# Exploring substitutions in a minibinder for a family 52 glycosyltransferase

The target is a family 52 glycosyltransferase from the Acinetobacter calcoaceticus/baumannii complex.

Target sequence: TIFKNSMYLKNKSEFISLFDLKIEKKHHSKVIKIFLGQPLSDYNFPLFNEKKVEYILKILDIDFYFPHPRERKKISSIETIQTDKIFEDYILELLSGEYAVEVYTFFSSAALTVTNLQNVKVFAVVDSEVLTFFLELYNVFEMNDVLLIKLDDV

Starting binder: SFGFVDSILNNVGTIQEFDLTFTLEELEEMRRYVLRRLKEAEGFDRDFYKLMLTVVQRIRNIIRERGASKLRVLIVAENTDDYIDIKVYERQ

Backbone model:
């Protein structure tokens, strides 16, 4: 420490920049809630049932549904986003319009592309069965700032 | 030991300098600390803690790339009404 204090005065002119990061304190006027869809046909959990999904969209007050390109079934209760953009690019466009975004999913890995973005909160909707079955995946989600919403029993 | 992270956030109108040496173990401890603060945070505080997770990851990557055991850095943090700016330097 004493040696290092002596070197500070000498070394200030010899610092090597490693990186810099800047974050602006932005204000937003509206929060947009998007449910990020995914193909669920390989799974037979009650949480993923079509009527249950429509109910979830309603109780979470979701504004828009972002469909997976290979998804065959249509959401009827809320507006479905039509875009050629990948999910991350679509969210970046919304954020440029001074919105905050809340992203909801079951376990789509596309959600992880936006967890580090300013003004984005990411949630994963689970029940006890789904959480237990995908435990390691949800551990990864939580390590990446995905917040779990547990919806047991309907 | 990781209270400096909160000091950056909580002291608007300041420029702070931190002379720190990190090992991979300390970076993992810092990552856990920052993630815990992030889960508790709201609003802009969340964005700040996300930024600090990126700082941890960047320093960790540099140590790993070099095959080193530690890295001594100077972190210069400016917190204004409009932004937070984190500059990380290596000491020669």
């Amino acid at each position: 420490t004493i040696f290092k204090n002596s070197m500070y005065l000498k070394n200030k002119s010899e610092f090597i920049s490693l990186f810099d990061l800047k974050i602006e304190k932005k204000h937003h006027s509206k929060v947009i809630k998007i449910f990020l869809g995914q193909p669920l046909s390989d799974y037979n959990f009650p949480l993923f049932n079509e009527k249950k999904v429509e109910y979830i969209l309603k109780i979470l007050d979701i504004d828009f549904y972002f469909p997976h390109p290979r998804e065959r079934k249509k959401i009827s209760s809320i507006e479905t986003i039509q875009t050629d953009k990948i999910f991350e690019d679509y969210i970046l466009e919304l954020l440029s319009g001074e919105y905050a975004v809340e992203v909801y999913t079951f376990f789509s890995s596309a959600a992880l592309t936006v967890t580090n973005l300013q003004n984005v909160k990411v949630f994963a909707v689970v029940d006890s069965e789904v959480l237990t079955f995908f435990l390691e995946l949800y551990n990864v989600f939580e390590m990446n700032d995905v917040l779990l919403i547990k919806l047991d029993d309907v | 030991s990781f209270g400096f992270v909160d000091s950056i956030l909580n002291n608007v109108g300041t420029i702070q300098e931190f002379d720190l040496t990190f090992t991979l173990e300390e970076l993992e401890e810092m990552r856990r600390y920052v993630l815990r603060r992030l889960k508790e945070a709201e609003g802009f505080d969340r964005d700040f803690y996300k930024l600090m997770l990126t700082v941890v990851q960047r320093i960790r990557n540099i140590i790993r790339e070099r095959g080193a055991s530690k890295l001594r850095v100077l972190i210069v943090a400016e917190n204004t009404d409009d932004y937070i700016d984190i500059k990380v330097y290596e000491r020669q």

All structures and binding changes here are computed predictions, not measurements.

## Asp47Ile/Tyr83Phe/Glu90Ala

Problem: How would you describe the predicted impact of Asp47Ile/Tyr83Phe/Glu90Ala on binding?

Solution: Negligible, most likely. The binder shifts, and its helix residue 47 trades contacts with target Gln118 and Asn119 for His28. On the binder's third strand, Phe83 adds target Glu24, while Ala90 preserves the backbone hydrogen bond to Ile16. The starting design remains the current lead.

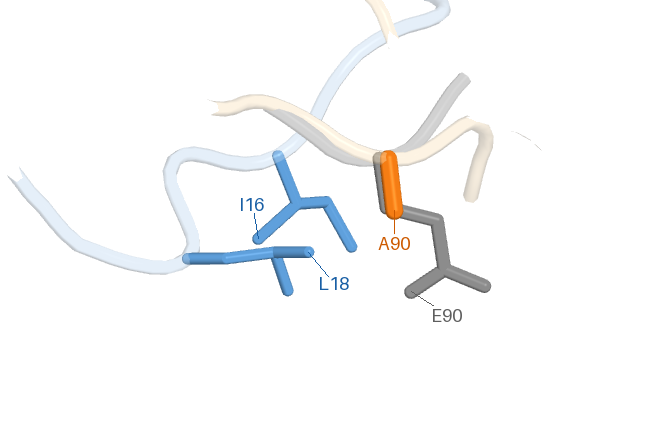
Glu90Ala near target Ile16 and Leu18, with the old side chain gray, the new one orange and target residues blue. Throughout, dashed lines are the polar contacts of just the one model drawn; the text goes by what most predictions agree on, which may be fewer bonds.

## Lys50Arg

Problem: Could Lys50Arg cost the binder some of its grip?

Solution: No, the predicted grip tightens greatly. In the binder's third helix, Lys50 hydrogen-bonds to the target backbone at Thr115, Leu117 and Val120. Arg50 instead forms a salt bridge with target Glu102 and rests against Lys121 and Phe123. Its broad, flat charged group plausibly suits both roles. This becomes the current lead.

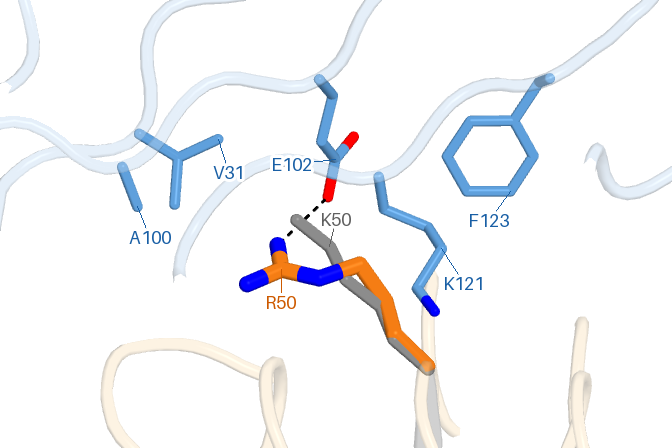
Lys50Arg beside target Glu102, Lys121 and Phe123.

## Glu90Arg

Problem: How is Glu90Arg predicted to fare against the current lead?

Solution: About equally. Arg90 retains the backbone hydrogen bond to target Ile16 and the contact with Leu18. Tolerance of reversed charge suggests this strand position works mainly through its backbone. The lead is unchanged.

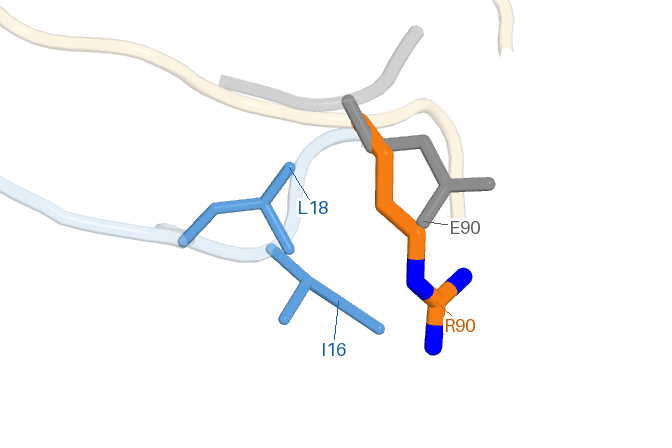
Glu90Arg beside target Ile16 and Leu18.

## Lys39Arg/Leu53Ile/Arg64His

Problem: Is Lys39Arg/Leu53Ile/Arg64His predicted to bind less well than the current lead?

Solution: Yes, much weaker binding is predicted. Among these helix positions, Arg39 gains a hydrogen bond to the target backbone and Ile53 still touches target Leu147, but His64 loses arginine's salt bridge to target Glu142. Binder Gln57 also loses its bond to Leu148. These losses may contribute, though no substitution is isolated. The lead stays.

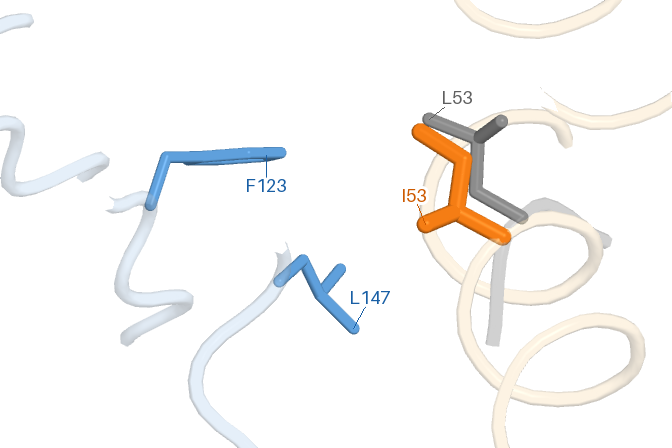
Leu53Ile near target Phe123 and Leu147.

## Arg46Phe/Arg91Ala

Problem: What impact on binding is predicted for Arg46Phe/Arg91Ala?

Solution: Strongly negative. Phe46, in the third helix, lies against target Lys121 and Leu147 but cannot replace arginine's salt bridge to Glu102. Ala91 still touches target Phe15. The binder shifts and its second helix loses contacts with target Ile149 and Asp153, perhaps because a charged anchor is gone. The lead holds.

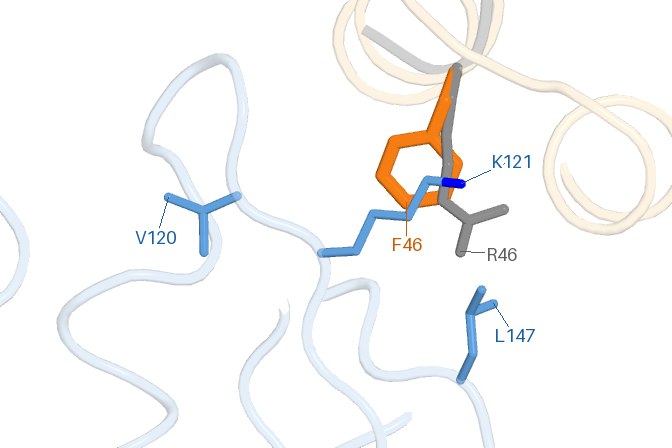
Arg46Phe near target Val120, Lys121 and Leu147.

## Asn61Asp/Glu78Pro

Problem: Could Asn61Asp/Glu78Pro loosen the binder's grip?

Solution: Yes, the modelled grip loosens sharply, and the binder moves. Binder Asn61 only grazes target Glu142, and neither new residue makes a lasting contact. Aspartate might be repelled by that glutamate, or proline might distort the binder's second strand by removing a backbone hydrogen-bond donor. Neither substitution is kept.

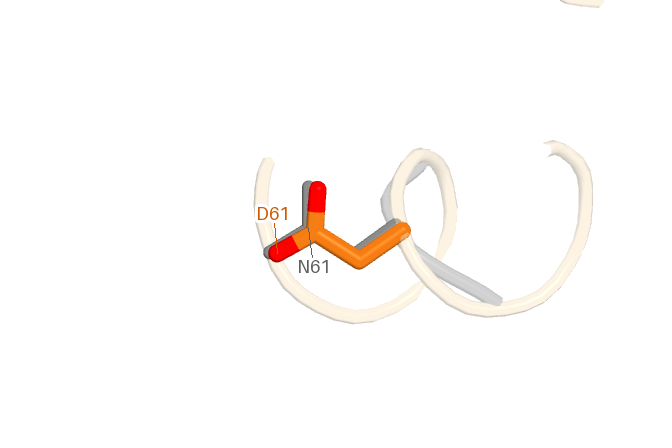
Asn61Asp, with no target residue close enough to draw.

## Leu53Phe

Problem: How does Leu53Phe fare against the current lead in the prediction?

Solution: It fares worse. Binder Leu53 nestles against target Leu147, whereas Phe53 finds no stable partner. The binder repositions, losing contacts with target Ile149 and Asp153. The ring is probably too bulky for this spot, and leucine stays.

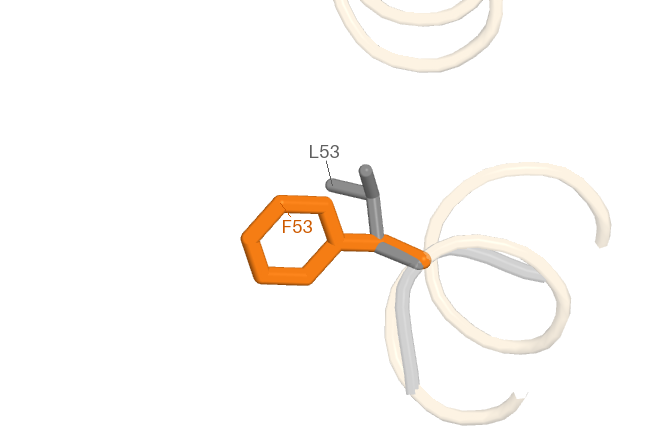
Leu53Phe, with no target residue within drawing range.

## Leu35His/Lys87Phe

Problem: Would one expect Leu35His/Lys87Phe to bind less well?

Solution: No, comparable binding is expected. In the second helix, His35 keeps leucine's contact with target Asp153 but loses Ile149. On the third strand, Phe87 adds target Ile2 and Phe3 to its Asp20 contact. Hydrophobic loss and gain may cancel. The lead is unchanged.

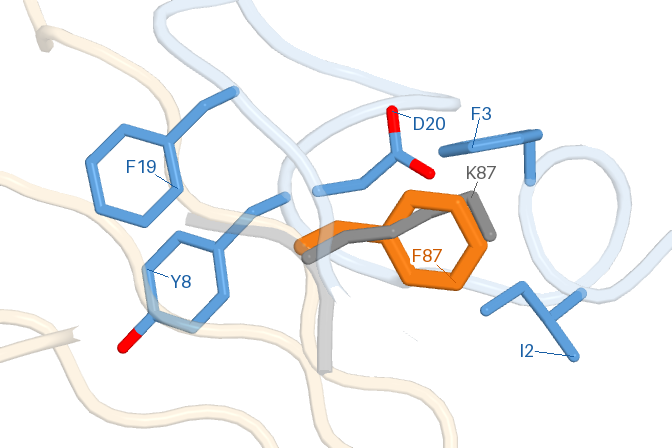
Lys87Phe near target Ile2, Phe3 and Asp20.

## Glu26Val/Arg72Asn/Asp85Asn

Problem: How would you describe the predicted effect of Glu26Val/Arg72Asn/Asp85Asn?

Solution: Positive, most likely. On the third strand, Asp85 sits near target Asp20, a like charge. Neutral Asn85 hydrogen-bonds to Asp20 and the Leu21 backbone. Positions 26 and 72 make no persistent target contact before or after, so relieved repulsion is a plausible explanation, though not an isolated one. All three enter the current lead.

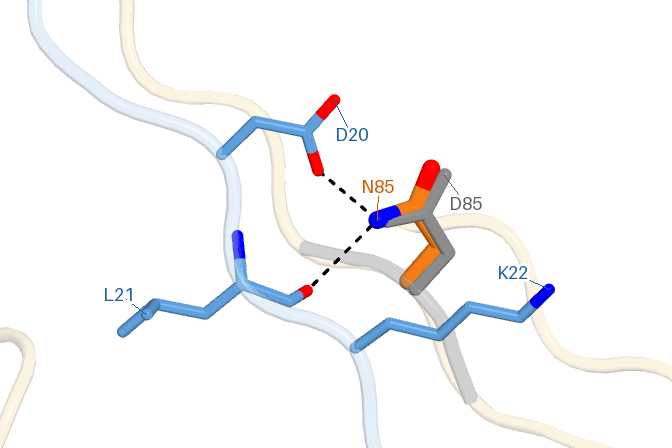
Asp85Asn beside target Asp20, Leu21 and Lys22.

## Leu38Ile/Arg50Glu

Problem: Could Leu38Ile/Arg50Glu cost the binder some grip?

Solution: No, the predicted grip stays about as before. Ile38 loses leucine's contact with target Phe123. Glu50 sits near the like-charged target Glu102, but forms a salt bridge with Lys121 and still lies against Phe123. With both charges on offer, this patch can apparently accept either partner. The lead stands.

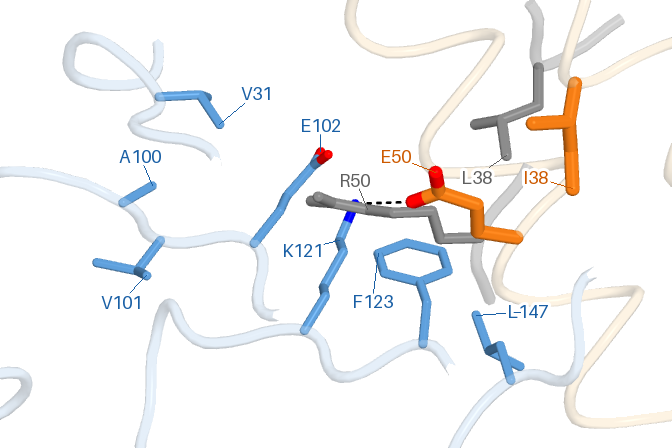
Arg50Glu and Leu38Ile near target Glu102, Lys121, Phe123 and Leu147.

## Arg58Leu/Asn85Gln

Problem: How is Arg58Leu/Asn85Gln expected to fare against the current lead?

Solution: Far worse. Leu58, in the third helix, keeps touching target Phe19 and adds Leu21, but forfeits the salt bridge to Asp145. The longer Gln85 still bonds to target Asp20 but misses the Leu21 backbone. The binder shifts, suggesting that extra packing cannot replace these polar links. Both substitutions are dropped.

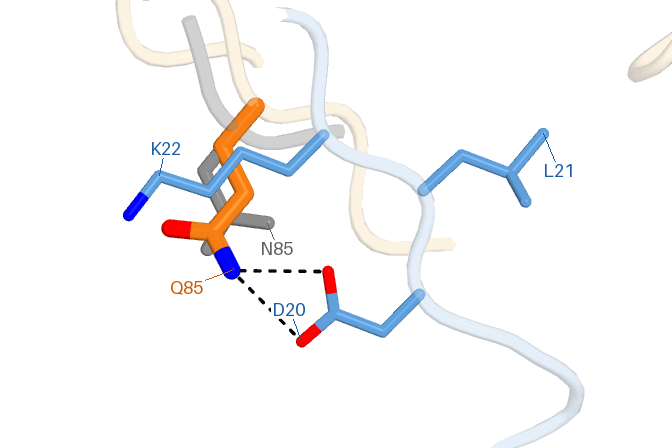
Asn85Gln beside target Asp20, Leu21 and Lys22.

## Glu28Arg/Leu38Phe/Leu74Phe

Problem: Is Glu28Arg/Leu38Phe/Leu74Phe expected to bind less well than the current lead?

Solution: Yes, far weaker binding is predicted. Arg28 removes a like-charge pairing with target Asp153 but gains no partner. Phe38 and Phe74 touch target Phe123 and Phe15 respectively, as the leucines do. Crowding by the rings is possible, but the contacts do not clearly explain so large a drop. The lead stays.

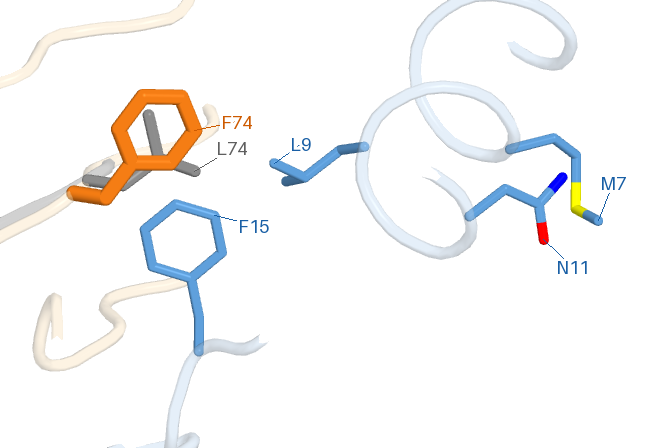
Leu74Phe near target Met7, Leu9 and Phe15.

## Leu35Phe/Glu65Arg

Problem: What impact on binding is predicted for Leu35Phe/Glu65Arg?

Solution: Positive, most likely. In the current lead, Leu35 touches only target Asp153, whereas Phe35 also covers Ile149 and Val154. In the third helix, Arg65 reaches target Met143, where glutamate has no lasting contact. Both enlarge the interface and either may help. This becomes the current lead.

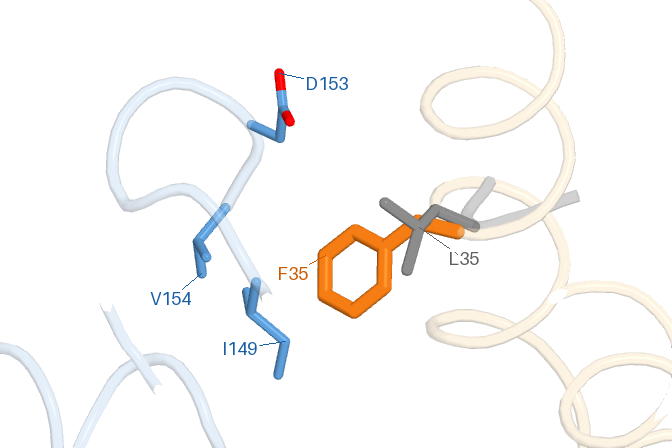
Leu35Phe against target Ile149, Asp153 and Val154.

## Arg65Phe/Val88Tyr

Problem: Could Arg65Phe/Val88Tyr weaken the binder's hold?

Solution: Yes, the predicted hold weakens. Phe65 loses arginine's contact with target Met143. Tyr88 preserves the strand's backbone bonds to target Leu18 and Phe19, but no longer packs against Leu18. Flexible reach at 65 and compactness at 88 seem to fit better than rings. The lead is retained.

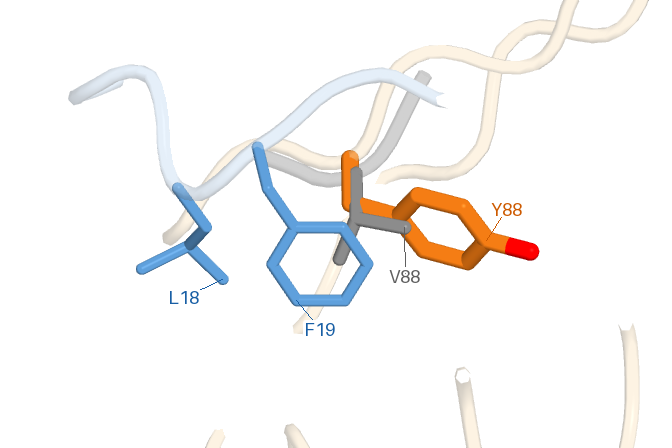
Val88Tyr beside target Leu18 and Phe19.

## Gln57Ser/Asp81Glu

Problem: How is Gln57Ser/Asp81Glu predicted to fare against the current lead?

Solution: Much worse. From the third helix, Gln57 hydrogen-bonds to the target backbone at Val146 and Leu148 and touches Glu142 and Leu147. The short Ser57 merely brushes Glu142. Loop residue 81 only skims target Lys25 in either form, so losing glutamine is the likelier cause. Neither substitution is adopted.

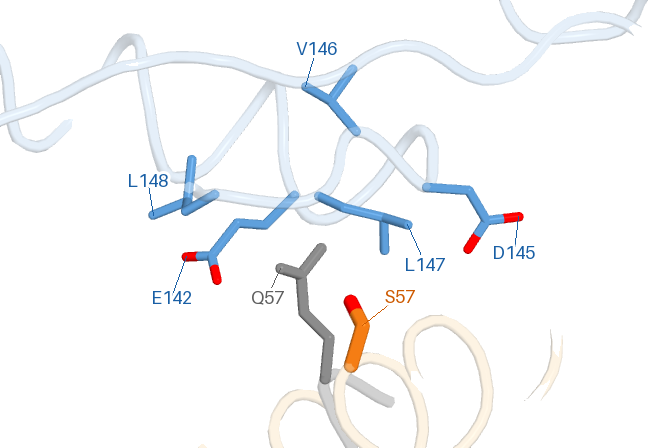
Gln57Ser near target Glu142, Val146, Leu147 and Leu148.

## What this target wants from a binder

The best design carries Glu26Val/Leu35Phe/Lys50Arg/Glu65Arg/Arg72Asn/Asp85Asn and is predicted to bind far better than the start.

Final binder: SFGFVDSILNNVGTIQEFDLTFTLEVLEEMRRYVFRRLKEAEGFDRDFYRLMLTVVQRIRNIIRRRGASKLNVLIVAENTDDYINIKVYERQ

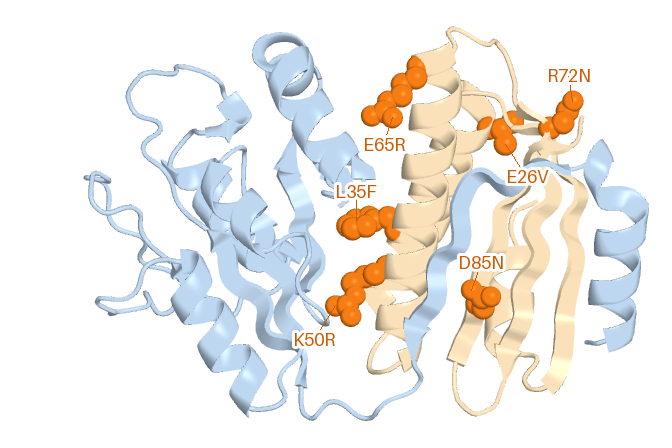
The final complex, with the target pale blue, the binder pale orange and side chains that differ from the start as orange spheres.

The predictions favor a binder strand that pairs backbone to backbone with the target from Glu14 to Lys25. Along it, they favor neutral Asn85 opposite target Asp20 and compact Val88 against Leu18 and Phe19, while position 90 tolerates varied side chains.

In the third helix, the favored designs cover target Phe19, Leu21 and Ile23 with hydrophobic Leu51, Val55, Ile59 and Ile62, and place Leu53 on target Leu147. Long polar side chains surround them: binder Arg46 and Arg50 meet Glu102, Arg58 meets Asp145, Arg64 meets Glu142, and Gln57 reaches the target backbone. Binder Phe35 and Arg65 extend the interface to target Ile149 and Met143.

The predictions disfavor an aromatic ring at binder position 53. Less certainly, because the substitutions come in groups, they argue against shortening Gln57, replacing the arginines at 46, 58 and 64, putting acids at 61 or 85, placing proline at 78, and adding rings at 38, 65, 74 or 88.